A binder for this site on the kinesin light chain from Adineta had to cover a chemically mixed surface, where aromatic and aliphatic side chains lay among acidic, basic and polar ones, mostly on helices. The problem was to bury the nonpolar patches while accommodating the charges beside them. Every structure and binding outcome described here was computed, and none was measured.

Target sequence: MSDYPKALSYFEKALVIRQQSLPSNHPDLGASYNNIGNVYREMRDYPKALLSHESALAIQEQSLPSNHPNLGSTYNNIGLVYDSMGDYLKALSYYEKDLATGQQSLPFNHPDLYTSYNNIGAVYENMGNYSKAHSFYERAVQNGQQSLSSNHPTLQKLRKNLEDIKKKL

The starting design was a 78-residue minibinder: SLNLPAFDRRSREEKERLIAFFRGAHEFLRRRREFYERLYRESGRKNPVYKRWLEKLREYEREAARDLRELEERFRAS

Co-folded model of the target and the binder:
Amino acid sequence: MSDYPKALSYFEKALVIRQQSLPSNHPDLGASYNNIGNVYREMRDYPKALLSHESALAIQEQSLPSNHPNLGSTYNNIGLVYDSMGDYLKALSYYEKDLATGQQSLPFNHPDLYTSYNNIGAVYENMGNYSKAHSFYERAVQNGQQSLSSNHPTLQKLRKNLEDIKKKL
Amino acid sequence: SLNLPAFDRRSREEKERLIAFFRGAHEFLRRRREFYERLYRESGRKNPVYKRWLEKLREYEREAARDLRELEERFRAS
Repeated sequence: MSDYPKALSYFEKALVIRQQSLPSNHPDLGASYNNIGNVYREMRDYPKALLSHESALAIQEQSLPSNHPNLGSTYNNIGLVYDSMGDYLKALSYYEKDLATGQQSLPFNHPDLYTSYNNIGAVYENMGNYSKAHSFYERAVQNGQQSLSSNHPTLQKLRKNLEDIKKKL
Repeated sequence: SLNLPAFDRRSREEKERLIAFFRGAHEFLRRRREFYERLYRESGRKNPVYKRWLEKLREYEREAARDLRELEERFRAS
């Protein structure tokens, strides 16, 4: 048995204390729910992961503008859950919401954009659409090169994804 | 207590993800402790609810830091 339940317990302890001292729509509660959802996803408890992230989303939609980066981050987290479940159409829908949020509010070369492009590319790859996967991995590398040093581990990973998909074309 | 045998059997990437979760949890507890230290101080150190929450947060933060340090040490030794 892994220690994910123990990590979860620390996030839950922090959540209980935050609930005693913060309004129900406070953004810090959204962050707590997102962390809990991410742990449930690693434990493969997808119903609880979705419930947690949807609680974060409900708080953030009430308290944040529609283009806020934290809202995009929550969309990305929901996309990751559906991706892990193999529901690629729903994963893509949420990753595209994340991307749209970032494109409205972030510079073209902002690092959050390469995460969105990479996740969309990975979904198309899993669906067997290698042409679209290649296009999105290419955008991820282009964006990452503008925001990361040339030897940054993240950029190397983005480049590896691009090189790997080229072999499948 | 940590399940170190299960941790040892994980891939490098799985170990890194688990450590990242413990690091995040520790950081969350630390930020909350700092927040309540300020609130308690601003109350003139007289609010018993803030004092109790602060004591709980200090305990949880120490426990999370200990767990994180043990996982990090084990990861570096492997």

Its second and third helices lay against the target, and its N-terminal loop met the target's own N-terminus. Each trial made one edit to the running best, initially this design, and was compared with it.

In the first trial, asparagine in place of Arg17 left predicted binding essentially where it was. On the binder's second helix, the arginine had packed against the target's Glu42 and formed a salt bridge with it. The shorter, neutral asparagine only grazed Glu42 and Tyr4, suggesting that the ion pair contributed little. The edit was not kept.

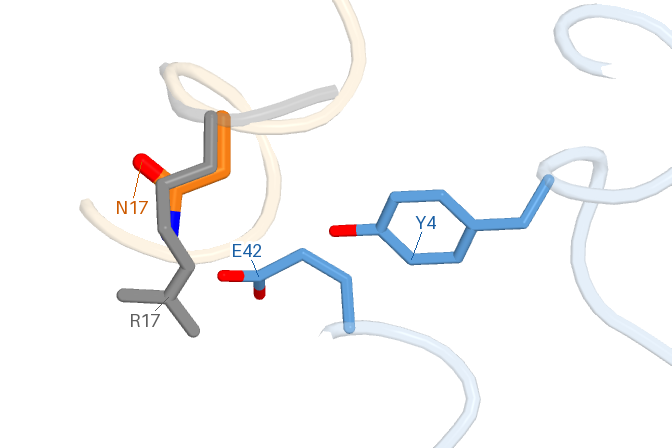
Asparagine in place of Arg17 near the target's Tyr4 and Glu42, with the old side chain in gray, the new one in orange and target residues in blue. These views use one predicted model apiece and draw its polar contacts as dashes; only those that persist from model to model count as bonds in the text.

Binding was next modelled for valine in place of Ser1, which neither helped nor hurt. Either residue at the tip of the binder's loop only brushed the target's Asp3 and Lys6, so the added nonpolar surface apparently had little to cover. Serine stayed.

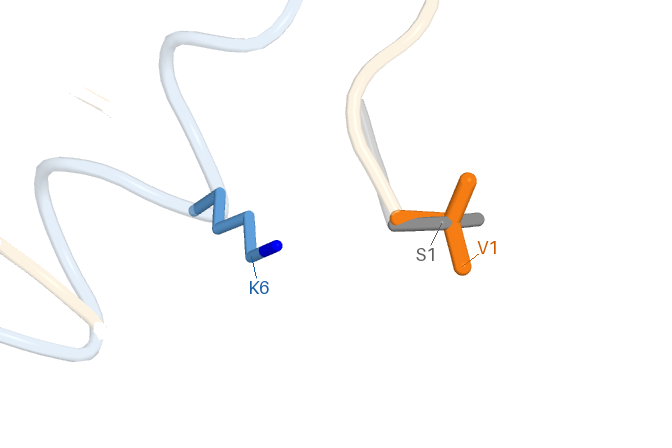
Valine in place of Ser1, with the target's Lys6.

Applied to the same loop, tryptophan in place of Asn3 was predicted to be detrimental to binding. The asparagine had hydrogen-bonded to the backbone of the target's Met1 and, through its own backbone, to Asp3. The tryptophan could not be placed with confidence, so the cause was uncertain, although its bulk may have been hard to accommodate. The edit was dropped.

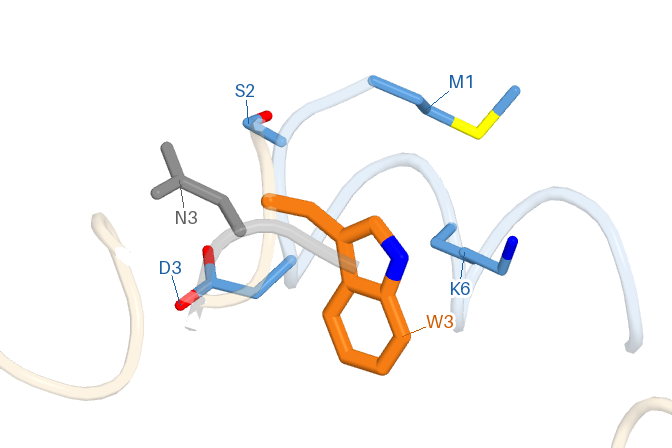
Tryptophan in place of Asn3, with the target's Met1, Ser2, Asp3 and Lys6.

Predicted affinity following the edit to aspartate in place of Arg32 turned out far higher. This second-helix arginine had formed a salt bridge with the target's Asp28, but it had also pressed against the like-charged Arg18. Aspartate gave up the Asp28 pairing and formed a salt bridge with Arg18, while the binder's Glu63 gained a backbone hydrogen bond with the target's Tyr10. Turning repulsion into attraction was the likely source of the gain, and this design became the running best.

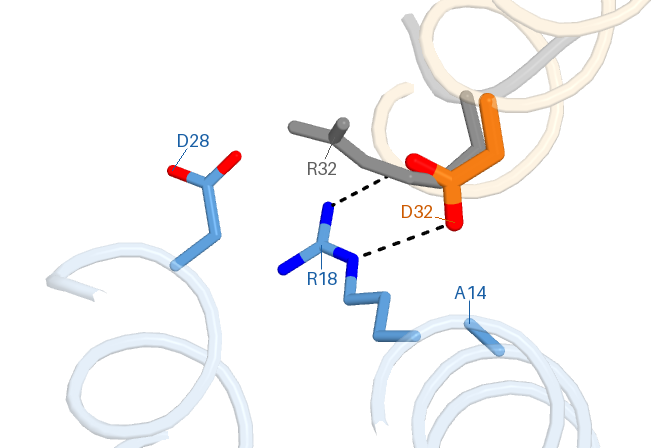
Aspartate in place of Arg32, with the target's Ala14, Arg18 and Asp28.

Histidine in place of Phe28, a helical turn away, moved predicted binding neither up nor down. The phenylalanine had packed against the target's Phe11, Arg18, Ala31, Ser32 and Asn35. Histidine retained the packing on Arg18 and hydrogen-bonded to Arg18 and Asn35, so polar bonds seemingly offset the lost nonpolar contact. The running best was unchanged.

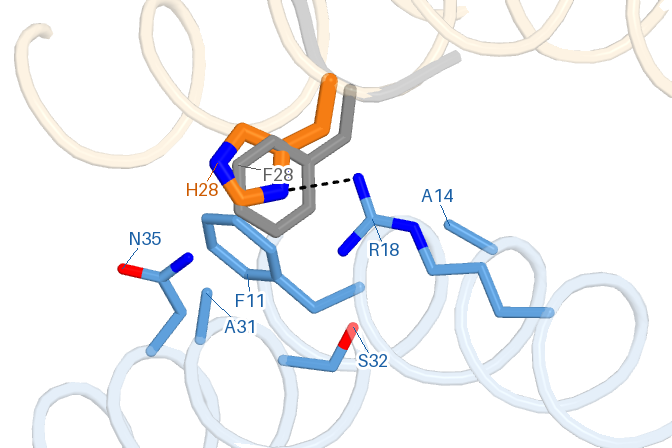
Histidine in place of Phe28, with the target's Phe11, Ala14, Arg18, Ala31, Ser32 and Asn35.

Binding was computed for threonine in place of Phe21, which helped. From the second helix, the ring had reached the target's Tyr4, Phe11, Asn38, Val39 and Glu42, whereas threonine packed only on Tyr4. Nearby, the binder's Leu18 gained a backbone hydrogen bond with Tyr4, Ala25 met Tyr10, and Phe28 took over from Leu29 against Ala14. The smaller residue may have let the helix settle more favorably, though the contacts alone did not explain the gain. The edit joined Asp32 in the running best.

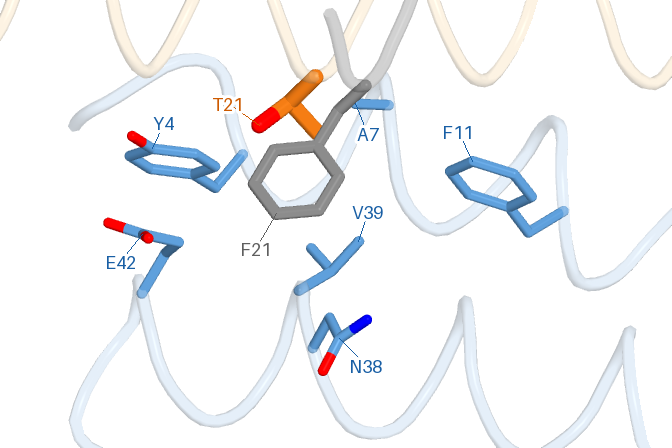
Threonine in place of Phe21, with the target's Tyr4, Ala7, Phe11, Asn38, Val39 and Glu42.

On this background, phenylalanine in place of Leu18 was predicted to impair binding. Both residues packed from the second helix against the target's Asp3 and Tyr4, but the backbone hydrogen bond with Tyr4 disappeared. The larger, stiffer ring may have fitted less well against the start of the target's helix. Leucine was retained.

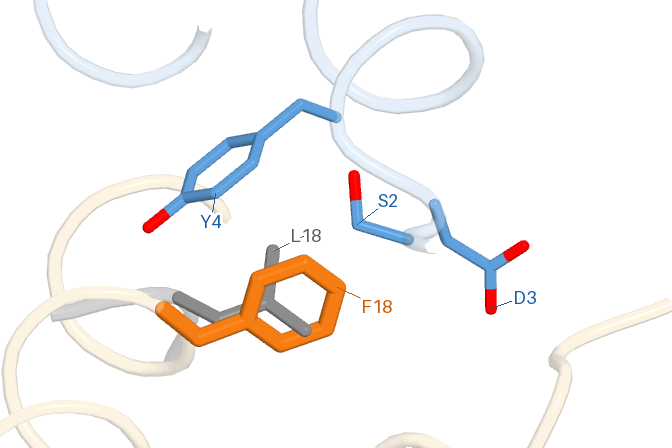
Phenylalanine in place of Leu18, with the target's Ser2, Asp3 and Tyr4.

Modelled affinity with glutamate in place of Phe22 came out far lower. This second-helix ring had lain across the target's Asp3, Lys6, Ala7 and Tyr10. Glutamate kept contact with Lys6 and Ala7 and hydrogen-bonded to the Ala7 backbone, but no longer packed on Asp3 or Tyr10. The binder's Leu2 and Asn3 also lost their hold, although its Arg10 paired with Asp3 and its Ala25 reached Ala7. A carboxylate was probably a poor substitute for an aromatic face here, especially near the acidic Asp3, and the edit was discarded.

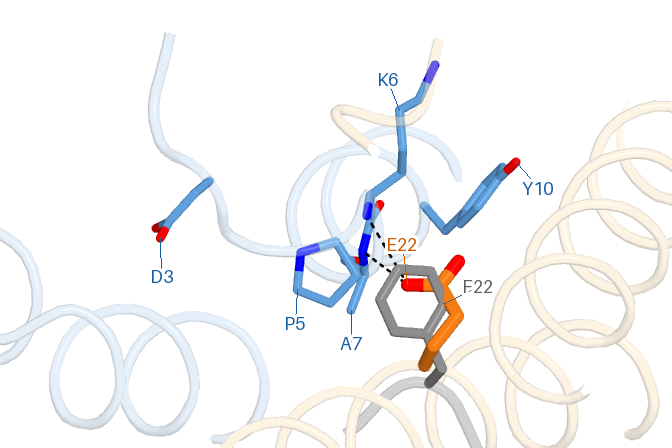
Glutamate in place of Phe22, with the target's Asp3, Pro5, Lys6, Ala7 and Tyr10.

Phenylalanine in place of Leu2 did not appreciably shift predicted binding. Either loop residue packed on the target's Asp3. The binder's Asn3 lost its hydrogen bonds, while its Arg10 gained a salt bridge with Asp3 and its Asp67 packed on Tyr10. These changes appeared to balance, and leucine stayed.

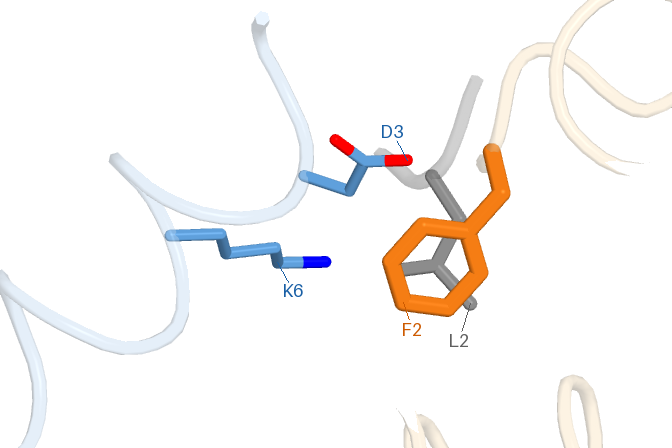
Phenylalanine in place of Leu2, with the target's Asp3 and Lys6.

Binding was modelled for methionine in place of Ala64, which hurt. Like alanine, methionine packed from the third helix onto the target's Tyr10, but the binder's Phe22 lost its packing on Lys6 and Tyr10, and its Ala25 lost Tyr10 as well. The longer side chain probably crowded the tyrosine and displaced its other partners. Alanine was kept.

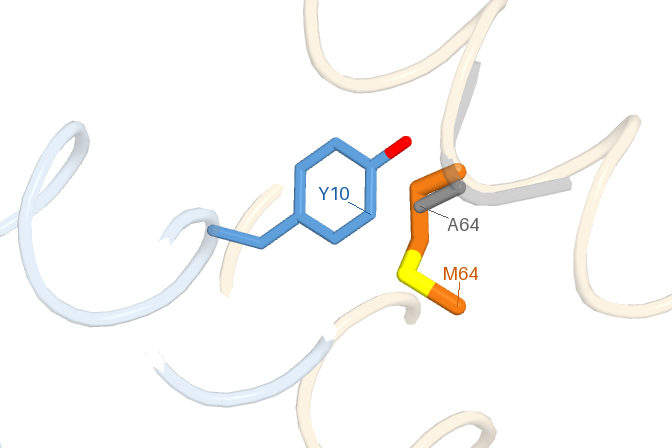
Methionine in place of Ala64, with the target's Tyr10.

Tyrosine in place of Phe28 was predicted to be neutral for binding. The ring still packed on the target's Phe11, Arg18 and Ser32, exchanged Ala14 and Asn35 for Ala31, and added hydrogen bonds to Arg18 and Ser32. As with histidine, new polar bonds brought no net gain, perhaps because they only repaid the cost of removing water from the polar groups. The edit was not carried forward.

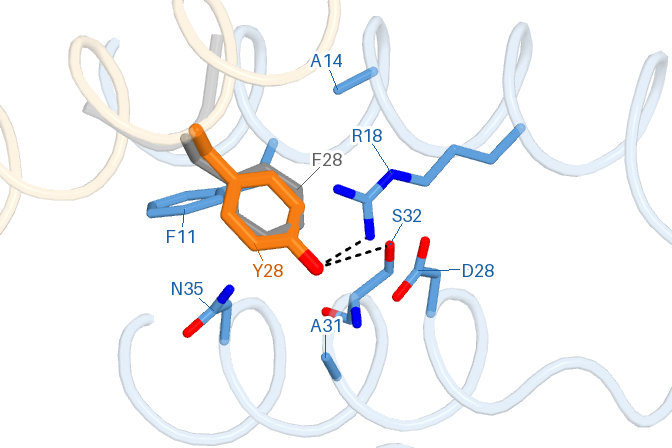
Tyrosine in place of Phe28, with the target's Phe11, Ala14, Arg18, Asp28, Ala31, Ser32 and Asn35.

Computed affinity with tyrosine in place of Trp53 turned out about the same. At this third-helix position, tyrosine preserved the packing on the target's Ile17 and Gln20 and the hydrogen bond to Gln20, losing only the contact with Ser21. Either aromatic with a polar group seemed adequate, and tryptophan remained.

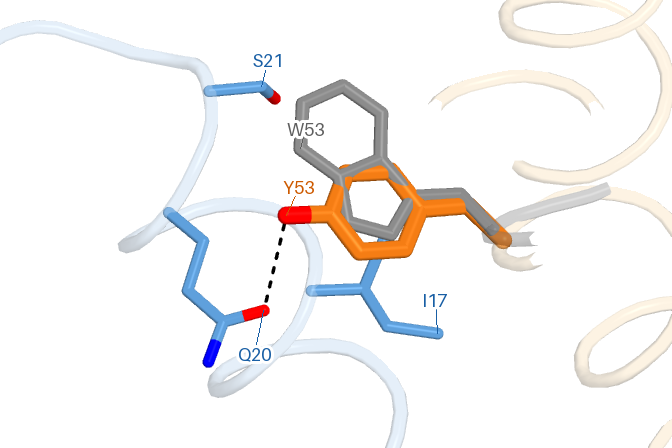
Tyrosine in place of Trp53, with the target's Ile17, Gln20 and Ser21.

Methionine in place of Asn3 left predicted binding about level. It only skimmed the target's Ser2, and the hydrogen bonds to Met1 and Asp3 were lost, as was the one between the binder's Leu18 and the target's Tyr4. In exchange, the binder's Arg10 paired with Asp3 and its Ala64 gained a backbone hydrogen bond with Tyr10. The asparagine's bonds thus appeared replaceable, suggesting that their loss alone did not account for the tryptophan result. The edit was not adopted.

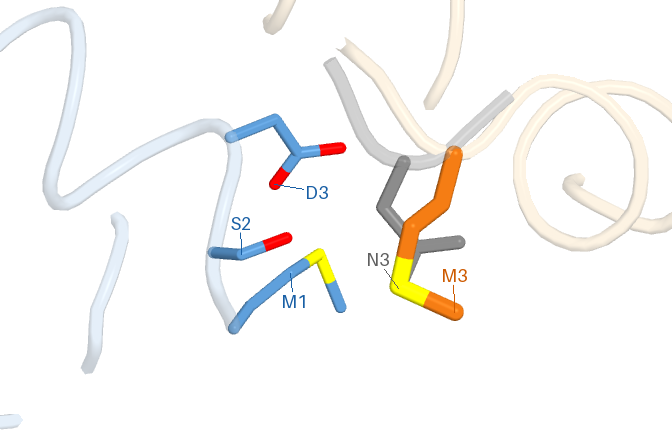
Methionine in place of Asn3, with the target's Met1, Ser2 and Asp3.

Binding was computed for valine in place of Gly24, which made no clear difference. On the second helix, valine packed against the target's Phe11, which glycine had scarcely reached, but the neighboring Ala25 lost its contact with Tyr10. The gain and loss may have cancelled, and glycine stayed.

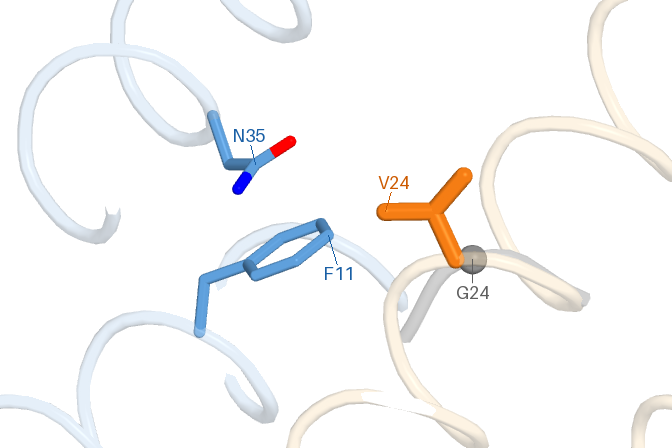
Valine in place of Gly24, with the target's Phe11 and Asn35.

Applied to the third helix, glutamate in place of Lys56 was predicted to be neutral. Both side chains made only glancing contact with the target's uncharged Ile17, so the charge reversal presumably had no partner to act on. Lysine was retained.

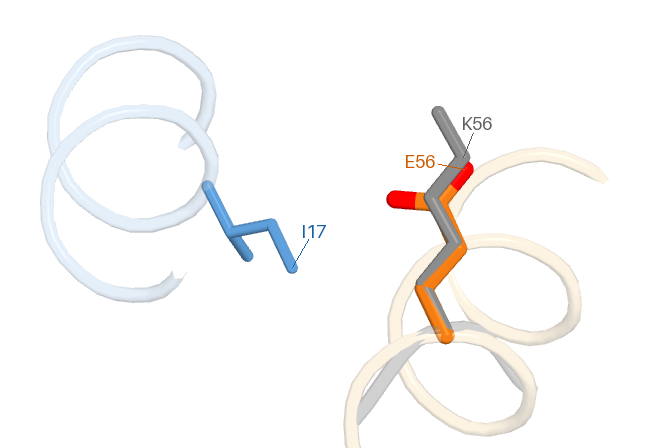
Glutamate in place of Lys56, with the target's Ile17.

Predicted affinity with proline in place of Ala25 came out far lower. Proline kept the packing on the target's Tyr10 and Phe11 and added Ala7, and the binder's Thr21 reached Val39, though its Leu18 lost the backbone hydrogen bond with Tyr4. These contacts did not explain so large a drop. Proline lacks a backbone amide hydrogen and probably distorted the second helix, which carried much of the interface. The edit was dropped.

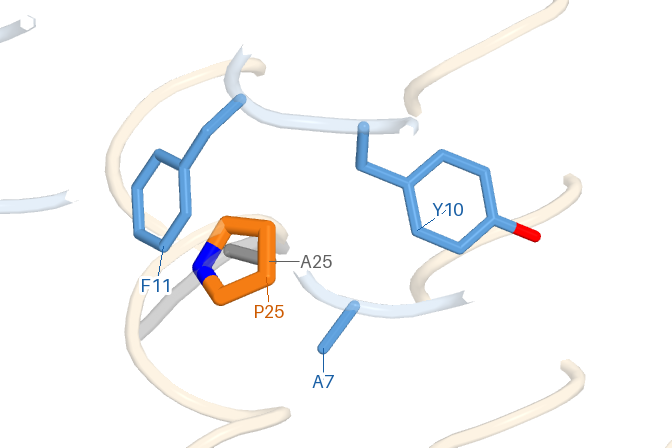
Proline in place of Ala25, with the target's Ala7, Tyr10 and Phe11.

The best design overall carried aspartate in place of Arg32 and threonine in place of Phe21. It was predicted to bind far better than the start, with a confidently modelled interface.

Final sequence: SLNLPAFDRRSREEKERLIATFRGAHEFLRRDREFYERLYRESGRKNPVYKRWLEKLREYEREAARDLRELEERFRAS

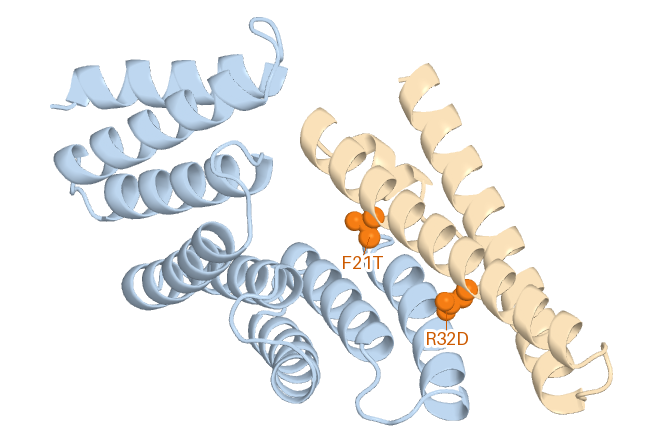
The final complex, with the target in pale blue, the binder in pale orange and the side chains that differ from the start as orange spheres.

The predictions favored a binder with an acidic residue at position 32, facing the target's Arg18, and a small residue such as threonine at position 21, beside Tyr4. They favored leucine at 18 against Asp3 and Tyr4, an aromatic face at 22 across Lys6, Ala7 and Tyr10, and alanine at 25 and 64 around Tyr10. Any of the rings tried served at position 28 near Arg18, as did tryptophan or tyrosine at 53 against Ile17 and Gln20. The binder's Tyr36 and Leu57 also covered Ile17, and its Asp67 bonded to Lys6 and Tyr10, but these positions were not varied. Positions 1, 2, 17, 24 and 56 tolerated the edits tried, and position 3 accepted methionine. The predictions argued against a positive charge beside the target's Arg18, a carboxylate at 22, proline within the second helix, and bulky side chains such as tryptophan at 3, phenylalanine at 18 or 21, and methionine at 64.